Substitutions in an antibody Fv directed at a Moorella DUF2007 domain-containing protein

Target, the DUF2007 domain-containing protein (possibly a single domain of it): MPDQWVTVAVRDWIEAQLIKGLLESSGFLVRLQAEPLGKVYGLTVSPMGMVLIQVPESLAEQARTLLAAEKGEETSGAG

Starting Fv: VH: QVQLVQSGAEVKKPGASVKVSCKASGYTFTKYVMNWMRQAPGQGLEWMGWIFPKRGFTTYADKFQGRVTFTLDTSISTAYMELSRLRSDDTAVYYCARSPIGNSGSFELDIWGQGTLVTVSS VL: DVVMTQSPLSLPVTLGQPASISCRSSQSILDIFGQTSLHWYLQKPGQSPQLLIYEVSNRFSGVPDRFSGSGSGTDFTLKISRVEAEDVGVYYCMQFFDGRITFGQGTKLEIK

Backbone model:
């Protein structure tokens, strides 16, 4: 019965924190992890790196559904 | 000039709702998160939550969850905050303020609206 | 749930003298990149708050160099090297961590 952390999105640092806030307000458990820099000697990724947004595997489908329902509008739309 | 201009003062009765607008100008609306704060008379600043215009994502502070709703009209670069089931202790000045997104920012509130006084009295 | 505690809450200062305001967080707000989103604001009487210092120690555009910020971990300080009449108002620290914001209670600075 392992409830391992799985990645459901990858974003920059500020947006990852915003998505954590969104998912937690919807009842998800969320972990943020700096993306490894090409597996170079176990070093932590610099501030310019991306962030893995992770949830327990049992919640991953629901989390992905929530995030996929969002429309990535870069200009005005049905807003 | 980068500017946030809020709607005017309102007087409401307990149990009513209020909707405050915050019109942005002078910058790309979708590149910043819009935050809402309030300040009761003689009290400190209290964060109510944020809305991310690019995707419409919101987070509400726990205290306001279930009573507050943030919305946008991106065609006029305007954010809205609606607070329902008003009580006398919701009397406050309500502020909007933007914060940057991306790795280059630290989520500071660099531009604030002028504030909107909402008075709830019977 | 990060609580920000300021001290003092009331700060009477003689014109031209230094002032120091402390802000303490209930837990570390150091992020996974080693950065700290801790900011300082001034609210002058009758005005909206205005940004003074961002990310612990960076002065915002137009802020006089008599304002400085420092700190790490849970302890942060705003200093004014020589208080001027225009510095009167309420000072707030603010943190951003895990998608949430909290403010300190505010420190009212006044000229005695």
């Amino acid at each position: 019965m392992p409830d391992q952390w799985v990645t459901v999105a990858v974003r920059d640092w500020i947006e990852a924190q915003l998505i954590k806030g969104l998912l937690e307000s919807s009842g998800f458990l969320v972990r943020l992890q700096a993306e490894p820099l090409g597996k170079v000697y176990g070093l932590t990724v610099s501030p310019m790196g991306m962030v893995l947004i992770q949830v327990p595997e049992s919640l991953a489908e629901q989390a992905r559904t929530l995030l996929a329902a969002e429309k990535g509008e870069e200009t005005s739309g049905a807003g | 000039q980068v500017q946030l201009v809020q709607s005017g003062a309102e007087v409401k009765k307990p149990g009513a709702s209020v909707k405050v607008s915050c019109k942005a100008s002078g910058y790309t609306f979708t590149k910043y998160v819009m935050n809402w704060m309030r300040q009761a008379p003689g009290q400190g600043l209290e964060w109510m939550g944020w809305i991310f215009p690019k995707r419409g994502f919101t987070t509400y502070a726990d205290k306001f969850q279930g009573r507050v709703t943030f919305t946008l009209d991106t065609s006029i670069s305007t954010a809205y905050m609606e607070l329902s089931r008003l009580r006398s202790d919701d009397t406050a000045v309500y502020y909007c303020a933007r914060s940057p997104i991306g790795n280059s920012g630290s989520f500071e509130l660099d531009i604030w609206g002028q504030g909107t006084l909402v008075t709830v009295s019977s | 749930d990060v609580v920000m505690t300021q001290s003092p809450l009331s700060l009477p200062v003689t014109l031209g003298q230094p002032a120091s305001i402390s802000c303490r967080s209930s837990q570390s707000i150091l992020d996974i990149f080693g950065q700290t989103s801790l900011h300082w604001y001034l609210q002058k009487p009758g005005q909206s708050p205005q940004l003074l210092i961002y990310e612990v120690s960076n002065r915002f555009s137009g802020v006089p160099d008599r304002f400085s910020g420092s700190g790490s971990g849970t302890d942060f300080t705003l200093k004014i090297s020589r208080v001027e009449a225009e510095d009167v108002g309420v000072y707030y620290c603010m943190q951003f961590f895990d998608g949430r914001i909290t403010f300190g209670q505010g420190t009212k600075l006044e000229i005695k």

The site centers on a largely hydrophobic target helix running from Trp13 to Leu22, which also presents Glu15, Gln17 and Lys20. Numbering is sequential along each chain. Antibody residues are marked heavy or light, and unmarked residues belong to the target. All structures and binding changes described here come from computation, with no laboratory measurement.

Trial 1. Heavy F52L/F57Y alters two CDR-H2 rings, the first lying against Glu15 and Leu18, the second against Ile19, Leu22 and Glu70. Computed binding goes up, and this becomes the working design. Heavy Leu52 keeps only Glu15, while heavy Tyr57 retains its packing and reaches Leu67, hydrogen bonding to its backbone. The added hydroxyl plausibly anchors the ring, though neither substitution is tested alone.

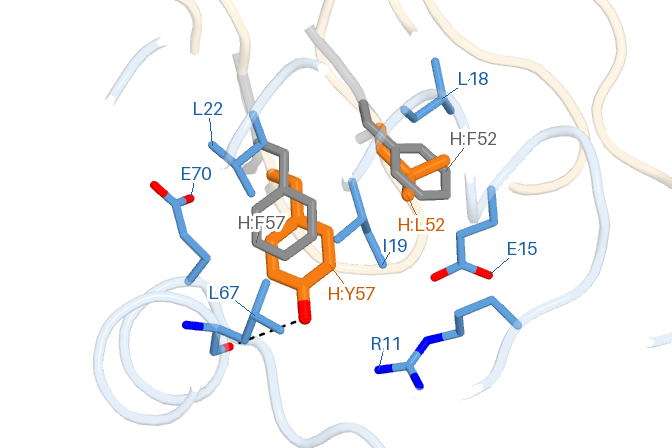
Heavy F52L/F57Y near Glu15, Leu18, Leu22 and Leu67, with old side chains gray, new ones orange and target residues blue. Throughout, dashed lines are the polar contacts of just the one model drawn; the discussion ignores those that don't recur across predictions.

Trial 2. Heavy G105R and light S37Q replace a CDR-H3 glycine that grazes Ile14 and a CDR-L1 serine without lasting contact. The pair comes out ahead in the prediction and is kept. Heavy Arg105 lies against Pro47 and Met48, light Gln37 brushes Ile14, and light Gln35 gains Met48. Broader packing may outweigh a lost hydrogen bond between heavy Asn103 and the Trp13 backbone.

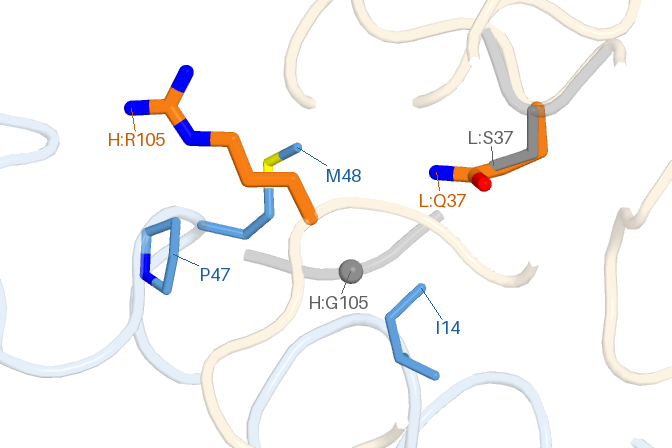
Heavy G105R and light S37Q with Ile14, Pro47 and Met48, the old binder superposed on the new pose.

Trial 3. Heavy N103G accompanies light D31N. Heavy Asn103 skims Asp12, Ser46 and Pro47, while light Asp31 packs against Trp13 and hydrogen bonds to it. Computed binding goes down, and the working design stands. Both new residues make only faint contact. The lost bond is a likely cause, since a carboxylate accepts an indole hydrogen bond more strongly than an amide does.

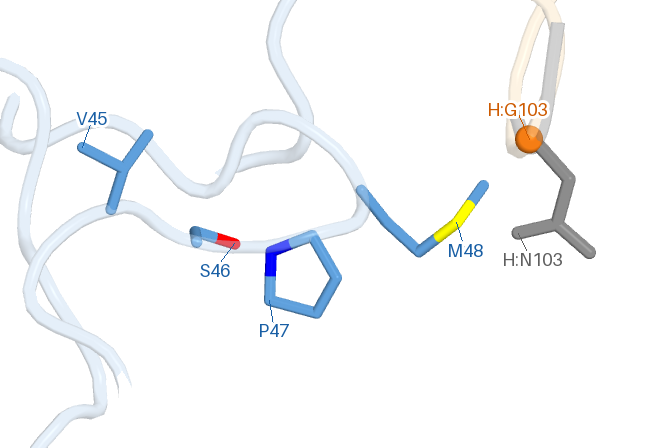
Heavy N103G beside Val45, Ser46, Pro47 and Met48.

Trial 4. Light I32Y/D98L changes an isoleucine resting on Trp13 and a CDR-L3 aspartate that forms a salt bridge with Lys20 and bonds through its backbone to Gln17. The variant falls far behind in the prediction and is dropped. Light Tyr32 still meets Trp13, and light Leu98 keeps the backbone bond and Lys20 packing, which points to the missing charge pair.

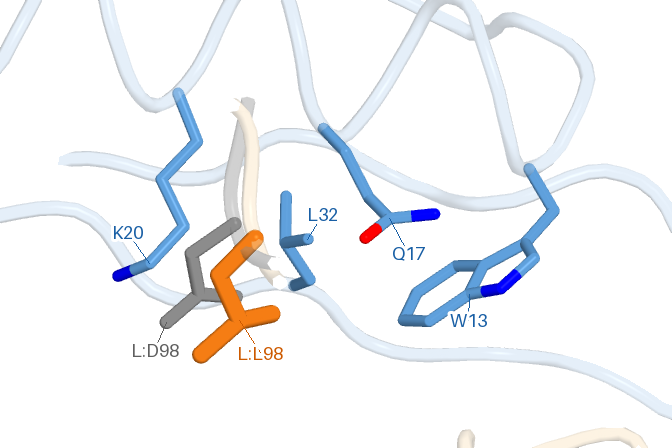
Light D98L with Trp13, Gln17 and Lys20.

Trial 5. Heavy W50L/S106W is combined with light F33M. Heavy Trp50 covers Leu18, heavy Ser106 grazes Ile14, and light Phe33 nestles among Trp13, Ala34, Met48 and Val51. The set is expected to reduce affinity sharply and is rejected. Heavy Leu50 retains Leu18, heavy Trp106 finds no stable partner, and light Met33 holds only Trp13. Flexible methionine probably fills this patch less well than a ring, though the other substitutions may contribute.

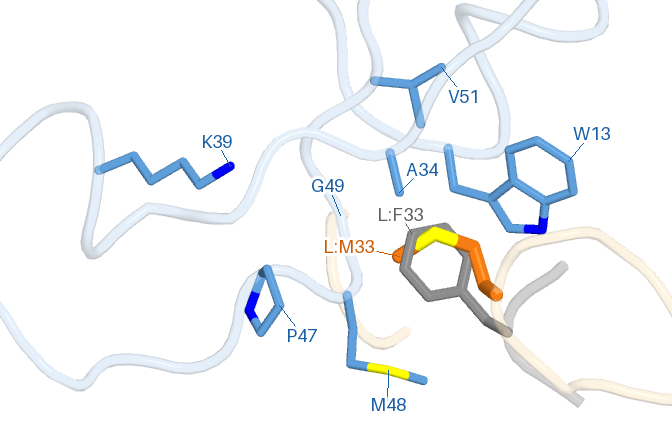
Light F33M among Trp13, Ala34, Met48 and Val51.

Trial 6. Heavy T59Q/I101F replaces a threonine hydrogen bonded to the Leu22 backbone and an isoleucine lying on Ile14. Computed binding is essentially unchanged, so the working design stays. Heavy Gln59 trades the bond for packing on Gly21, and heavy Phe101 moves onto Glu15. Gains and losses may cancel.

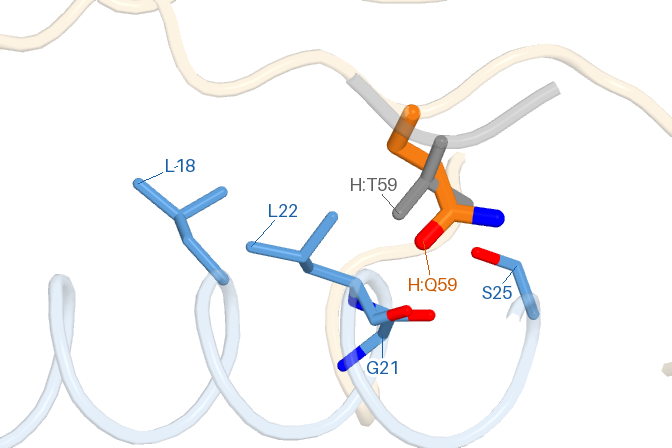
Heavy T59Q beside Gly21, Leu22 and Ser25.

Trial 7. Heavy F107K and light F96N exchange two rings that share Leu18 and also touch Ile14 and Gln17, respectively. Computed binding drops steeply, and neither is kept. Heavy Lys107 has no lasting contact, light Asn96 merely brushes Trp13, and the Fv shifts, pulling heavy Tyr57 off Ile19 and Leu22. Polar side chains appear ill suited to this nonpolar face of the helix.

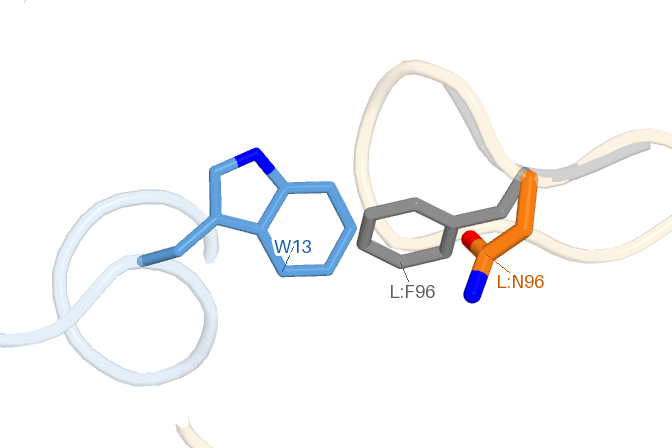
Light F96N with Trp13, the old binder superposed on the new pose.

Trial 8. Heavy W50L/Y57I changes the tryptophan on Leu18 and the tyrosine on Ile19, Leu22 and Leu67. The pair comes out far behind in the prediction and is discarded. Heavy Leu50 still touches Leu18, but heavy Ile57 loses Leu67, the pose moves, and heavy Thr59 gives up its bond to Leu22. The smaller aliphatic side chains may fail to hold CDR-H2 in place.

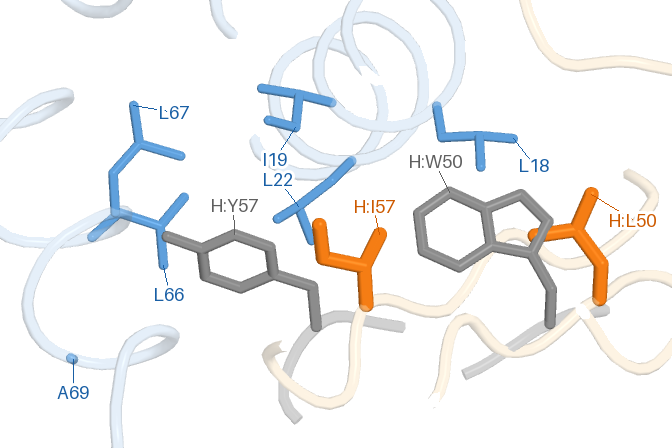
Heavy W50L/Y57I with Leu18, Ile19, Leu22 and Leu67.

Trial 9. Heavy G56L joins light D98Y/G99Y. Heavy Gly56 has no regular partner, light Asp98 engages Gln17 and Lys20, and light Gly99 shares a main-chain hydrogen bond with Gln17. Predicted affinity falls greatly, and the set is dropped. The Fv cannot be placed reliably, so new contacts are unknown. Crowding and loss of the salt bridge are both plausible.

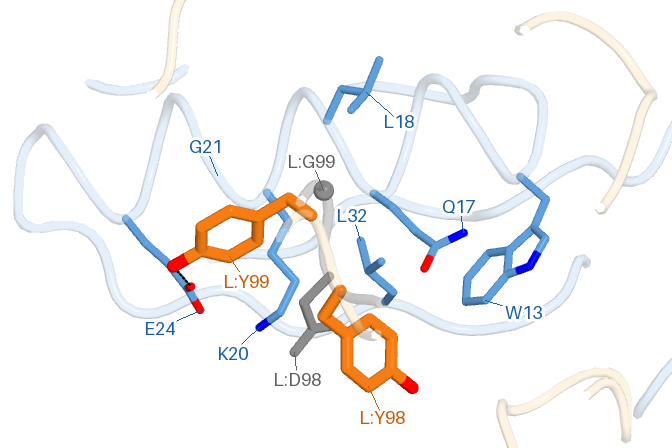
Light D98Y/G99Y near Gln17, Leu18, Lys20 and Gly21.

Trial 10. Heavy R55N/F107Q replaces an arginine that pairs with Glu15, close to the like-charged Arg11, and the ring on Ile14 and Leu18. Computed binding goes far down, leaving the working design in place. Heavy Asn55 hydrogen bonds to Glu15, and heavy Lys54 takes over the salt bridge. Heavy Gln107 reaches only Ile14, so lost packing on Leu18 seems the likelier cost.

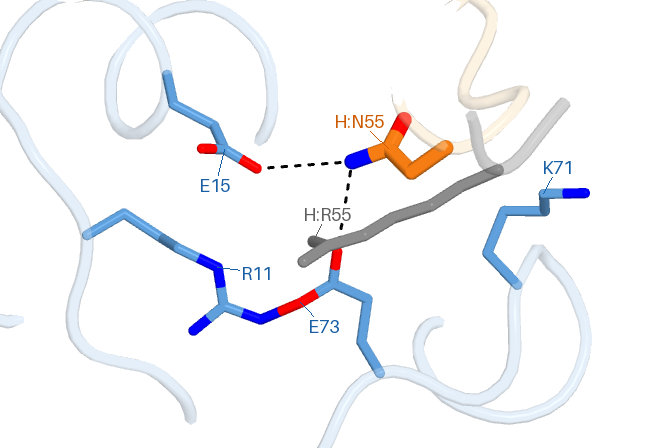
Heavy R55N with Arg11 and Glu15.

Trial 11. Heavy S106T and light G99N alter the serine skimming Ile14 and the glycine bonded to the Gln17 backbone. They are expected to reduce affinity markedly and are not retained. No dependable pose emerges to explain this, although the close backbone approach to Gln17 may leave no room for a side chain.

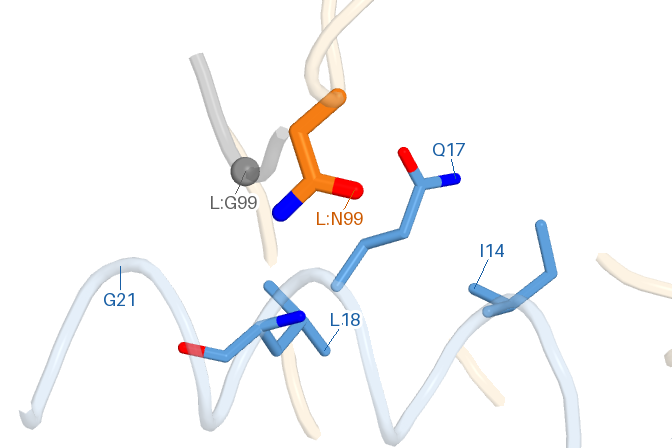
Light G99N beside Ile14, Gln17, Leu18 and Gly21.

Trial 12. Heavy P100N and light D98I replace a proline in faint contact with Ile14 and the aspartate paired with Lys20. The variant lands far behind in the prediction and is set aside. Heavy Asn100 remains marginal. Light Ile98 touches Lys20 without the salt bridge or the Gln17 bond, again suggesting that packing cannot replace the charge.

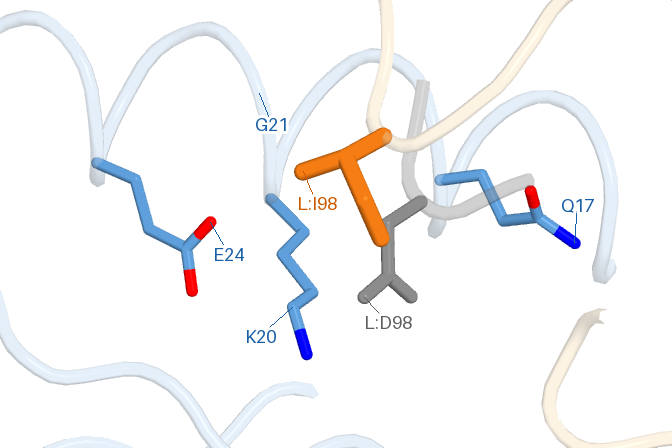
Light D98I with Gln17, Lys20 and Glu24.

Trial 13. Heavy I101T/N103G is combined with light F97K. Heavy Ile101 rests on Ile14, heavy Asn103 skims Asp12, Ser46 and Pro47, and light Phe97 grazes Gln17. Computed binding goes up, and all three enter the working design. Heavy Thr101 and light Lys97 touch the target only lightly, but the heavy Gly103 backbone bonds to Asp12, and heavy Arg55 bonds to the Leu67 backbone. Glycine may let CDR-H3 settle closer. It makes no such bond in trial 3, so any benefit seems to depend on context.

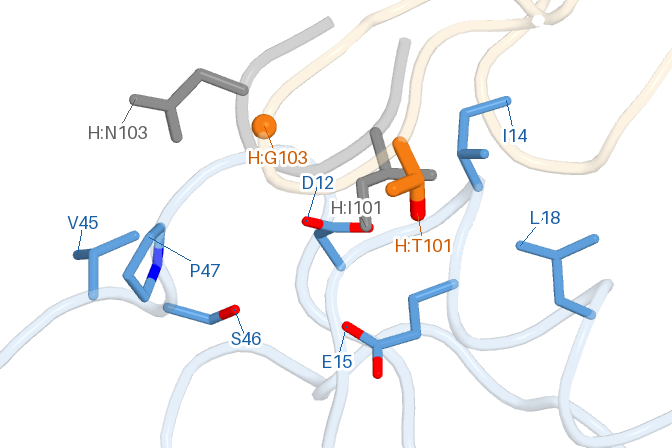
Heavy I101T/N103G with Asp12, Ile14, Glu15 and Leu18.

Trial 14. Heavy S106N and light G99A change the serine near Ile14 and the glycine bonded to Gln17. The pair comes out far behind in the prediction and is dropped. Heavy Asn106 stays peripheral. Light Ala99 meets Leu18, but the pose shifts and light residues 98 and 99 both lose their bonds to Gln17. Even a methyl group appears to displace this loop.

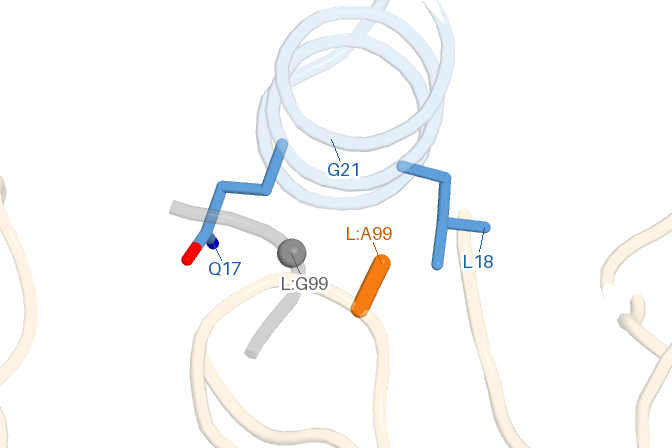
Light G99A beside Gln17, Leu18 and Gly21.

Trial 15. Heavy Y57S and light G99S replace the tyrosine spanning Ile19, Leu22 and Leu67 and the glycine against Gln17. Computed binding falls sharply, and the working design is unchanged. The placement is too uncertain to assign contacts. Removing the ring and crowding CDR-L3 could each contribute.

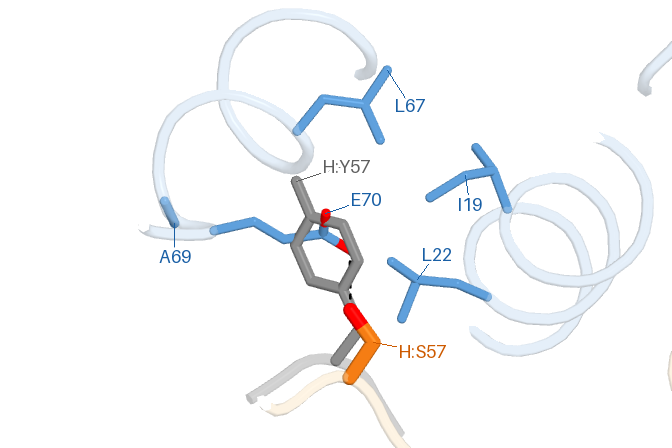
Heavy Y57S with Ile19, Leu22 and Leu67.

Trial 16. Heavy G56Y/Y57H alters a glycine brushing Lys71 and the same tyrosine. The prediction comes out about level, and the pair is not adopted. Heavy Tyr56 lies on Glu73. Heavy His57 loses Ile19, keeps Leu22 and Leu67, and bonds to the backbones of Leu66 and Ala69. A different hydrogen-bonding ring may serve here, perhaps helped by its new neighbor.

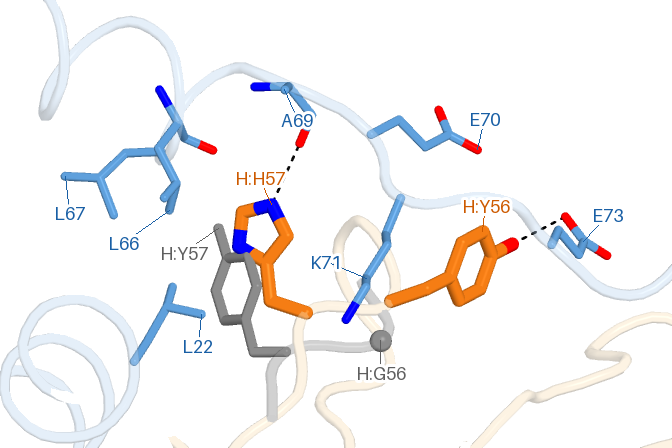
Heavy G56Y/Y57H with Leu22, Leu66, Leu67, Ala69 and Glu73.

The best design is that of trial 13, carrying heavy F52L/F57Y/I101T/N103G/G105R and light S37Q/F97K. It comes out far ahead of the start in the prediction, with moderate confidence in the modelled interface.

Final Fv: VH: QVQLVQSGAEVKKPGASVKVSCKASGYTFTKYVMNWMRQAPGQGLEWMGWILPKRGYTTYADKFQGRVTFTLDTSISTAYMELSRLRSDDTAVYYCARSPTGGSRSFELDIWGQGTLVTVSS VL: DVVMTQSPLSLPVTLGQPASISCRSSQSILDIFGQTQLHWYLQKPGQSPQLLIYEVSNRFSGVPDRFSGSGSGTDFTLKISRVEAEDVGVYYCMQFKDGRITFGQGTKLEIK

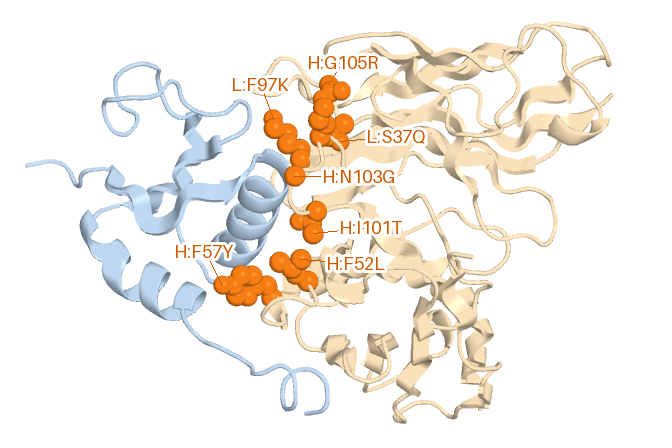
The final complex, with the target pale blue, the Fv pale orange and side chains that differ from the start as orange spheres.

Because substitutions come in groups, the role of each position is an inference. The predictions favor aromatic cover for Ile14 and Leu18, supplied by heavy Trp50, heavy Phe107 and light Phe96. Around Trp13, they favor the acceptor of light Asp31 and the ring of light Phe33. Heavy position 57 suits a ring that can pack on Leu22 and hydrogen bond to the backbone near Leu67. In CDR-L3, light Asp98 supplies the charge for Lys20, and light Gly99 allows a close approach to Gln17. Heavy positions 101, 103 and 105 leave more room for change. The predictions disfavor polar or smaller aliphatic replacements for the central rings, uncharged residues at light position 98, and even a small side chain at light position 99.